# Mutating a minibinder against cytochrome C

The target is cytochrome C from Pseudomonadota: MKLKFLLAGSAAVLIFQMPWNAQAFECPKHFAEAQALIDKVKGDMGGAMSKQMPKEQMALVHSLLDDAKMYLAGAKHNHEKPQGAYDHARAIAKADTALGYAGAADMLHFKMMQM

The starting binder is: MTHLIAPGLEELLRRIRKEEGKYSEEKQRAFDEAEKLLKEARRHIERGEEPPRELAEEALRFFVQGLA

Co-folded model of the target and the binder:
């Protein structure tokens, strides 16, 4: 985790001197991307083929989605109740993390459906 | 996106292996192969590189094999 965070911190989060309000404006875009993928996977899991799968396997997809939802909730909290100078940047990072977990859930679910 | 997806798959694998008494030795070998591929993806991330998408896709193939 530390090494992944260092990579993200050194390469992806390179400081462009943005106005404070521009960072706050960017958060909702990231939230929408993560939420859309979470919603897509939830919708796909409601399909007839998904209902035929063993509950233990679907629980794994649910577990990844729960992580995604947790990170997205944390991102919205940082955005709505910022407690430091970097809370908007943290909100974006958490939303991108949520997107990653939702992406993992999407890939896992898709592969399970191809069986 | 692989740099975001692979850590999620690695965490999922960790949770599965905590319940290892549930899975046959053959299924555990499949999980071992998935783990190797995800560790390779992590090495790319540590070097500041986007991991090849194939690493996540192959790891998923082994995941599914271990779950069958």
């Amino acid at each position: 985790m530390k090494l992944k965070f260092l990579l993200a911190g050194s390469a992806a989060v390179l400081i462009f001197q943005m106005p404070w309000n521009a960072q706050a404006f960017e958060c909702p875009k990231h939230f929408a991307e993560a939420q859309a993928l979470i919603d897509k996977v939830k919708g796909d899991m409601g399909g007839a083929m998904s209902k035929q799968m063993p509950k233990e396997q679907m629980a794994l997809v649910h577990s990844l989605l729960d992580d995604a939802k947790m990170y997205l909730a944390g991102a919205k909290h940082n955005h709505e109740k910022p407690q430091g100078a970097y809370d908007h940047a943290r909100a974006i990072a958490k939303a991108d993390t949520a997107l990653g977990y939702a992406g993992a859930a999407d890939m896992l679910h898709f592969k399970m459906m191809q069986m | 996106m692989t740099h975001l997806i692979a850590p999620g798959l690695e965490e999922l694998l960790r949770r599965i292996r905590k319940e290892e008494g549930k899975y046959s030795e053959e299924k555990q070998r499949a999980f071992d192969e998935a783990e190797k591929l995800l560790k390779e993806a992590r090495r790319h991330i540590e070097r500041g590189e986007e991991p090849p998408r194939e690493l996540a896709e192959e790891a998923l193939r082994f995941f599914v094999q271990g779950l069958a």

All structures and binding effects here are predicted by computation, not measured in a laboratory.

## 1. R61D

What is the predicted binding outcome of R61D, in the binder's helix 3? A large improvement. The arginine has no lasting contact with the target, whereas the aspartate forms a salt bridge with target K111. Replacing a positive charge with a negative one beside this lysine probably turns repulsion into attraction. This variant becomes the parent sequence, the one on which further mutations are made.

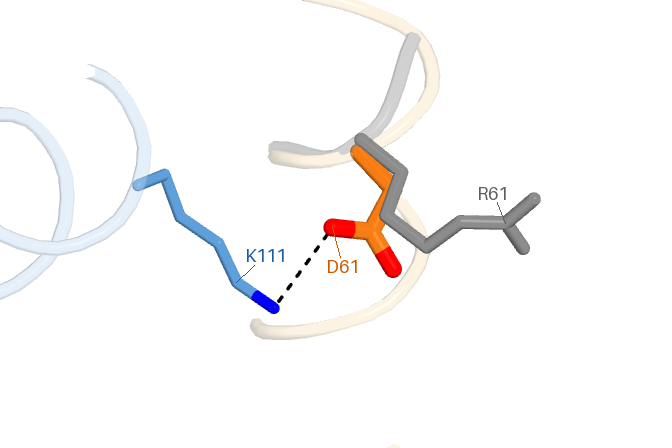
R61D beside target K111, with the old side chain in gray, the new one in orange and the target in blue. Throughout, dashed lines are the polar contacts of just the one model drawn; the discussion ignores those that don't recur across predictions.

## 2. L60F

Is predicted binding lower or higher after L60F, also in the binder's helix 3? Higher. The leucine lies against target M107, L108 and K111. Phenylalanine keeps M107 and L108 and trades K111 for A104, while binder V64 gains target M112.

Helix 1 gives up some contacts, including the salt bridge from binder R15 to target D67, so the benefit may come from how helix 3 settles on this nonpolar patch. L60F joins the parent sequence.

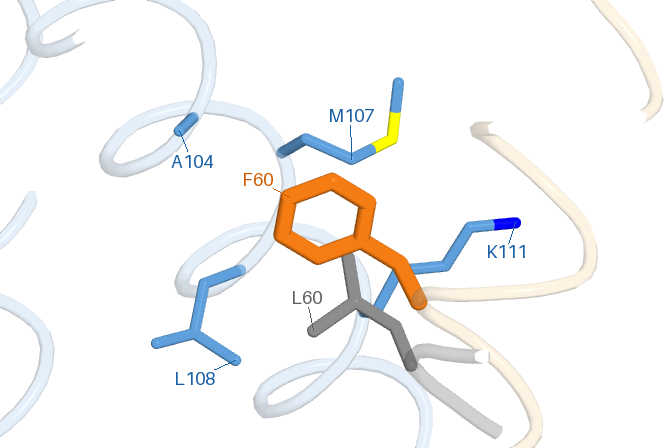
Binder mutation L60F with target A104, M107, L108 and K111.

## 3. D61Y

Were the binder to carry D61Y, how would it fare against the parent sequence? Likely far worse. The aspartate both rests against target K111 and pairs with its charge, while the uncharged tyrosine finds no stable partner. Binder V64 also loses target M112, and binder L67 loses its backbone hydrogen bond to target Q57, although binder R15 regains target D67.

With both arginine and tyrosine well behind aspartate, negative charge appears to be what matters here. D61 stays.

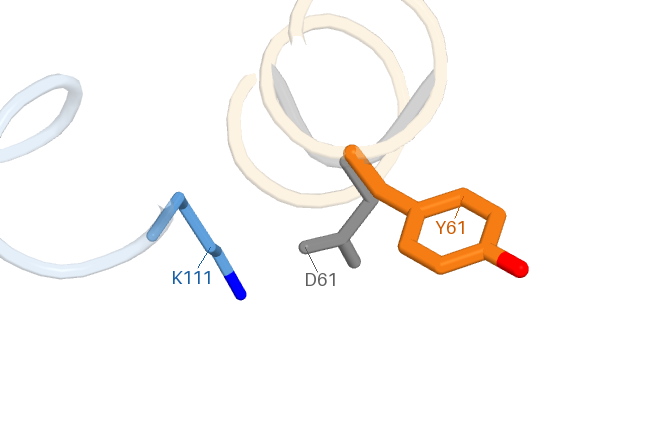
D61Y next to target K111.

## 4. K22N

What does K22N, in a binder loop, do to predicted binding? Nothing meaningful. The lysine forms a salt bridge with target E56, and the asparagine makes no persistent contact. Other contacts shift both ways, among them a restored bridge between binder R15 and target D67.

That exchange may offset the loss, or a charge pair on a loop may be worth little when water competes for both partners. The parent sequence keeps K22.

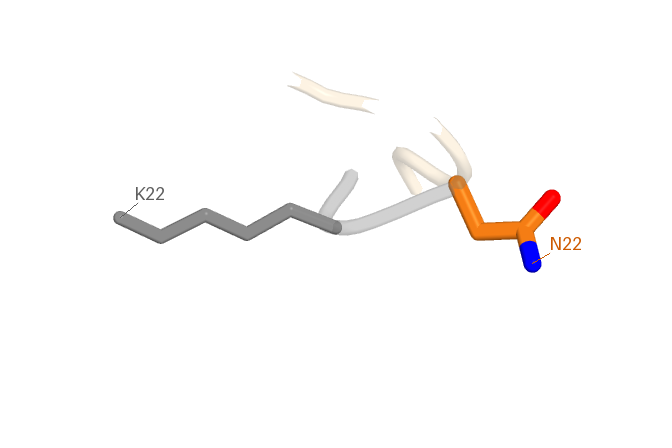
K22N, with the old binder superimposed on the new pose and no target residue near enough to draw.

## 5. L67R

Does modelled binding fall or rise with L67R, at the end of the binder's helix 3? It falls sharply. The leucine sits against target L60, and its backbone hydrogen-bonds to target Q57. The arginine variant cannot be placed reliably on the target, so there are no new contacts to interpret.

A plausible cause is the cost of bringing a charged group up to a hydrophobic surface. L67 is retained.

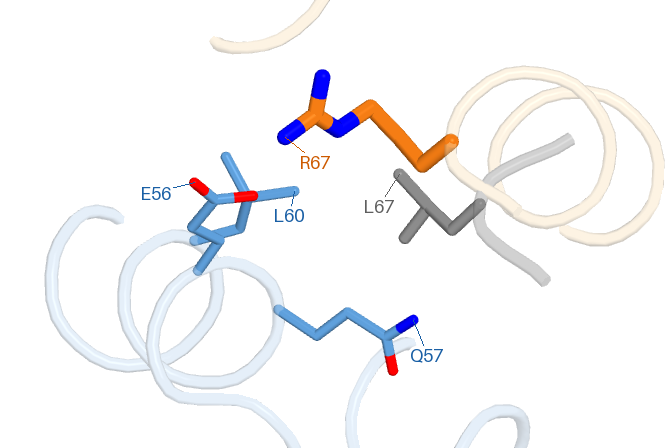
L67R with target E56, Q57 and L60.

## 6. P7I/A68N

How would a binder carrying P7I/A68N compare with the parent sequence? It is predicted to do far worse. Position 7, in helix 1, has no regular target contact as either proline or isoleucine. At the binder's C terminus, alanine grazes target M115, and asparagine grazes both Q57 and M115. Elsewhere, binder I5 loses target A104, while binder E11 and R15 gain target Y101 and D67, respectively.

These modest changes do not explain so large a drop, and neither mutation can be blamed individually. Neither is kept.

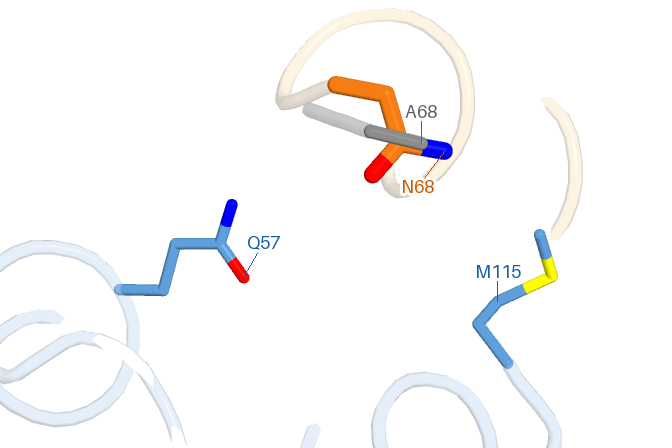
A68N near target Q57 and M115.

## 7. L12M

What is the expected effect on binding of L12M, in the binder's helix 1? A large reduction. Both side chains touch target L60 and L64, and the variant even recovers the salt bridge from binder R15 to target D67, so the contacts alone give no explanation.

Branched leucine may fit between the target's leucines more closely than methionine, which also has more flexibility to lose on burial. L12 stays.

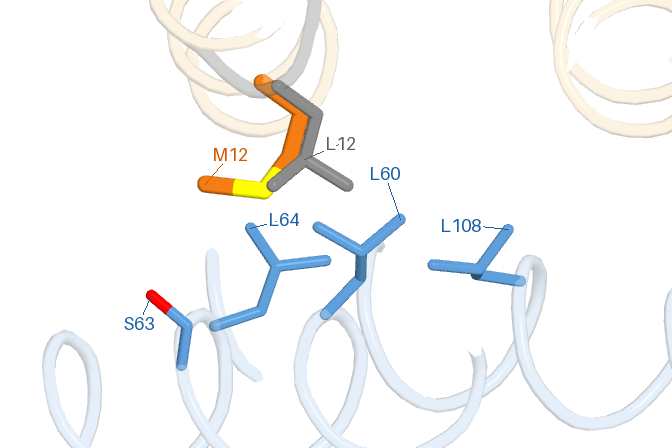
L12M among target L60, S63, L64 and L108.

## 8. L4R/D61Y

Is computed binding weaker or stronger after L4R/D61Y? Much weaker. In the parent sequence, L4 in helix 1 leans on target D96, and D61 pairs with target K111. With both replaced, no dependable model of the complex emerges.

D61Y is very damaging by itself and could account for the drop. The loss of a defined pose hints that L4R adds trouble, but it is not tested alone. Both mutations are set aside.

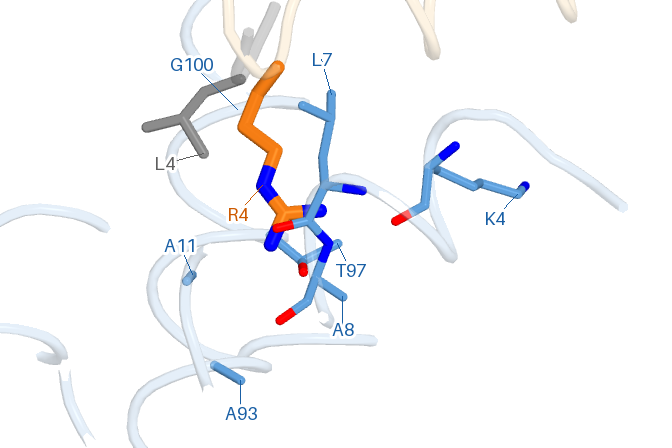
L4R, with the variant overlaid on the earlier design's pose, near target residues including K4, L7, A93, T97 and G100.

## 9. I5A

If the binder had I5A in helix 1, how would it fare? Likely worse than the parent sequence. Alanine still touches target G103 and A104, as isoleucine does. Farther away, binder R15 gains target D67 and binder F60 gains target K111, while the links from binder V64 to target M112 and binder L67 to target Q57 disappear.

Glycine and alanine leave a shallow hollow on a helix surface, and isoleucine probably fills this one better than a methyl group can. The parent sequence keeps I5.

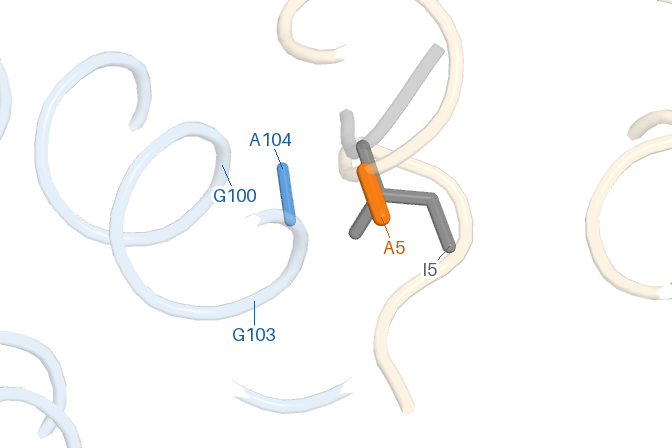
I5A facing target G100, G103 and A104.

## 10. L12F

What binding outcome is predicted for L12F? A reduction. The ring keeps leucine's contacts with target L60 and L64 and also reaches S63. Binder R15 loses its hydrogen bond to that serine, though it gains the bridge to target D67. Among other shifts, binder F63 leaves target L60 and binder V64 leaves target K111.

The ring may be nudging its neighbors out of place. Since methionine also falls short, this site seems to need leucine's shape as well as its hydrophobicity. L12 remains.

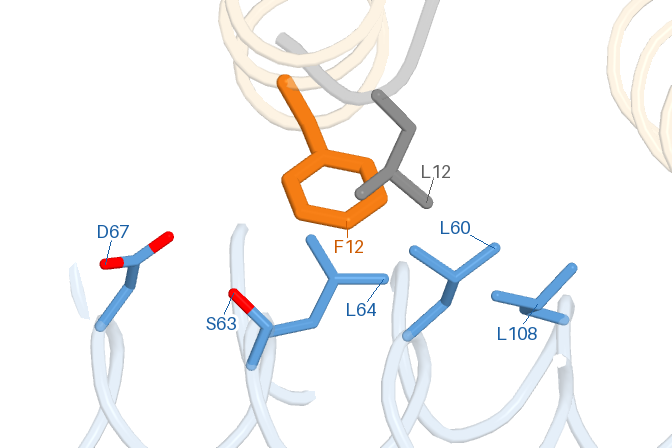
L12F with target L60, S63, L64, D67 and L108.

## 11. I5F/L67H

Is predicted binding lower or higher with I5F/L67H? Far lower. Binder I5 normally covers target G103 and A104, while binder L67 meets target Q57 and L60. The variant's position on the target is too uncertain to say what replaces these contacts.

Phenylalanine could be too bulky for the first site and histidine too polar for the second, but their effects cannot be separated. The parent sequence is unchanged.

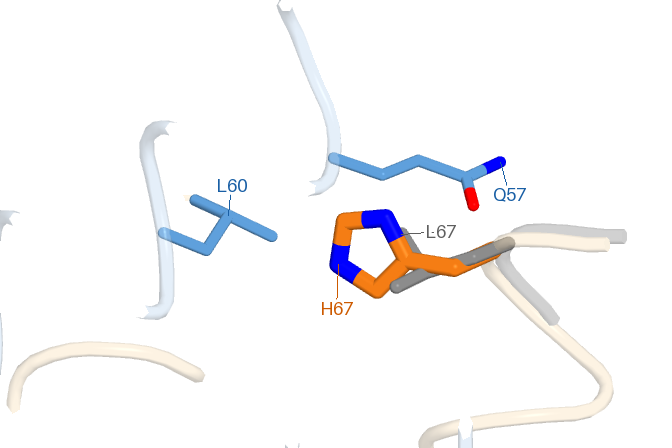
L67H by target Q57 and L60, with the variant superimposed on the earlier design's pose.

## 12. F60V/F63I

Were the binder to carry F60V/F63I in helix 3, how would it compare? Likely better than the parent sequence. Binder V60 keeps target M107 and L108 and exchanges A104 for K111. Binder F63 lies against target L60 and L108, whereas I63 only brushes L108, and binder V64 loses target M112. Helix 1, however, engages more fully: its I5, L9 and E11 gain target M107, A104 and Y101, respectively.

Removing the rings may let the two helices seat better together. The credit belongs to the pair, since neither mutation is tried alone, and both enter the parent sequence.

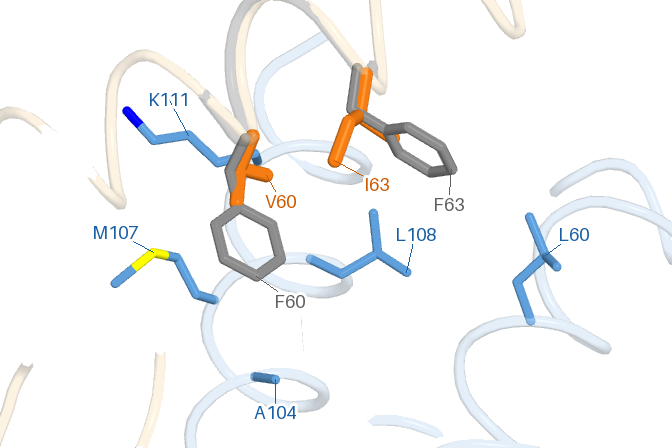
F60V/F63I with target L60, A104, M107, L108 and K111.

## 13. V64I

What happens to modelled binding with V64I, in the binder's helix 3? There is no meaningful shift. Valine contacts target K111 and M115, and the longer isoleucine adds L108 and M112. Meanwhile, binder L12 loses target L108, and the backbone of binder L67 lets go of target Q57.

The extra carbon seems to redistribute packing without improving it. V64 stays.

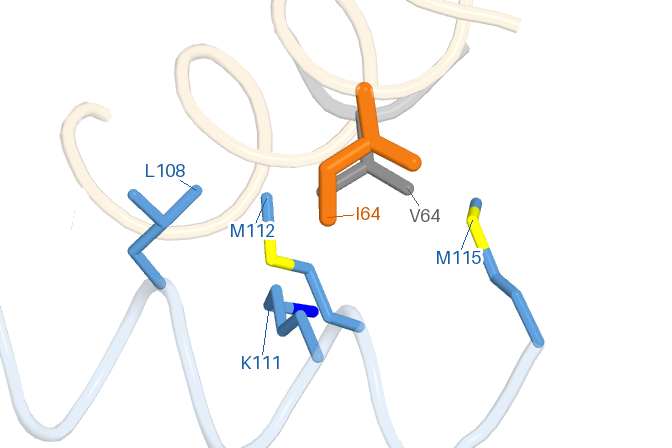
V64I alongside target L108, K111, M112 and M115.

## 14. Q28R

Is expected binding lower or higher after Q28R, in the binder's helix 2? Neither; it is essentially the same. Neither glutamine nor arginine holds a contact with the target, so the added charge is probably too remote to matter. The mutation is not carried forward.

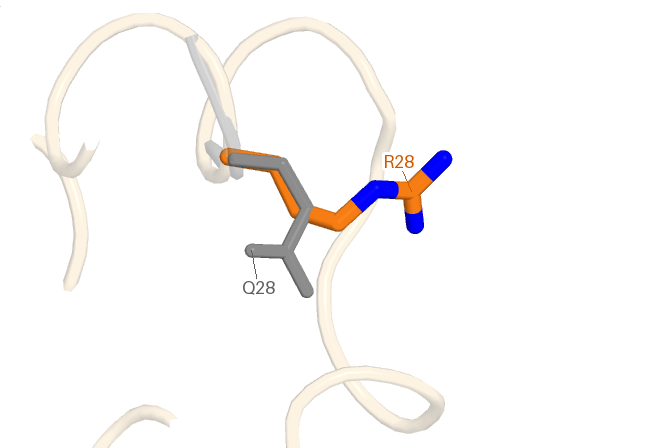
Q28R, with no target residue close enough to show.

## 15. I5Y

How would the binder fare with I5Y? Likely worse than the parent sequence. Isoleucine touches target G103, A104 and M107. Tyrosine keeps G103 and M107 but trades A104 for G100.

A long, flat ring with a polar tip may lie across the hollow that isoleucine fits into. Together with the alanine result, this suggests a preference for a medium-sized aliphatic side chain. I5 is retained.

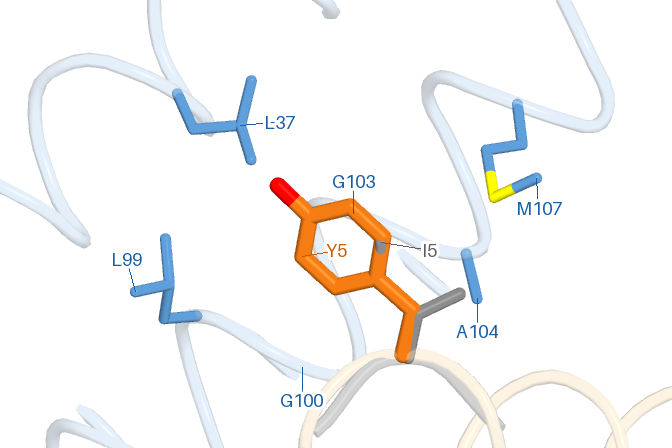
I5Y with target L37, L99, G100, G103, A104 and M107.

## 16. E11Q

What is the predicted binding outcome of E11Q, in the binder's helix 1? No appreciable change. Glutamate and glutamine are similar in shape, and both rest against target Y101, so this contact apparently does not depend on charge. The parent sequence keeps E11.

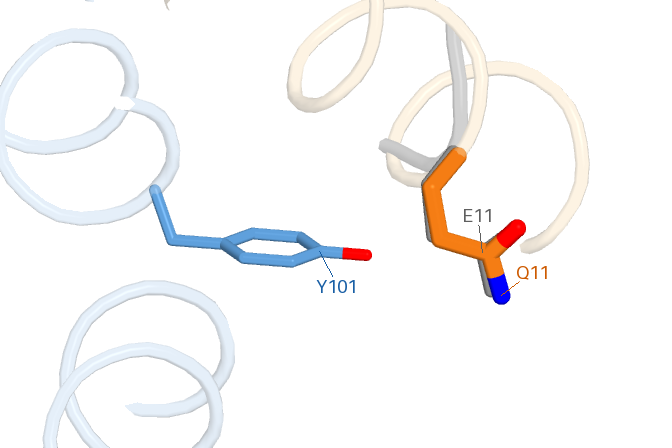
E11Q against target Y101.

## What does this target want from a binder?

The best design carries R61D/L60V/F63I relative to the start and is predicted to bind far better than it. Its sequence is: MTHLIAPGLEELLRRIRKEEGKYSEEKQRAFDEAEKLLKEARRHIERGEEPPRELAEEAVDFIVQGLA

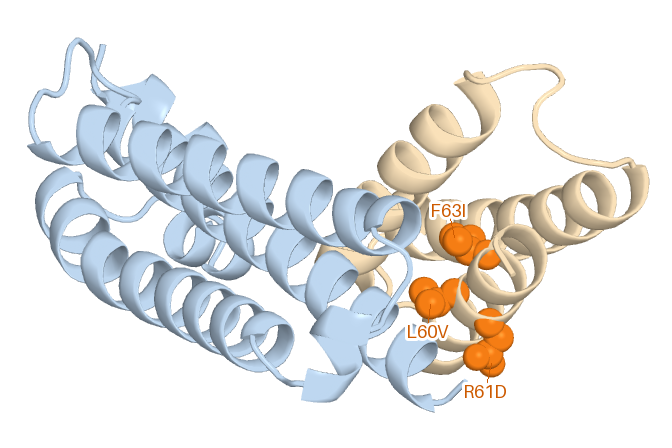
The whole final complex, with the target in pale blue, the binder in pale orange and the side chains that differ from the start as orange spheres.

The predictions favor aliphatic side chains on binder helices 1 and 3, covering the target's nonpolar surface around L60, L64, A104, M107 and L108. On helix 1, that means isoleucine at position 5, over target G103 and A104, and leucine at 12, against target L60 and L64. On helix 3, it means valine at 60 together with isoleucine at 63, either valine or isoleucine at 64, and leucine at 67 beside target L60.

The clearest charge preference is for aspartate at binder position 61, opposite target K111. Binder R15 also meets target S63 and D67 in the final model, though it is never mutated. The substitutions tried at binder positions 11, 22 and 28 make little predicted difference.

The predictions argue against giving up the binder's negative charge at 61, putting arginine at 67, replacing I5 with alanine or tyrosine, and replacing L12 with methionine or phenylalanine. They favor side chains that let both helices fit at once, and a larger residue that touches more of the target does not reliably achieve that.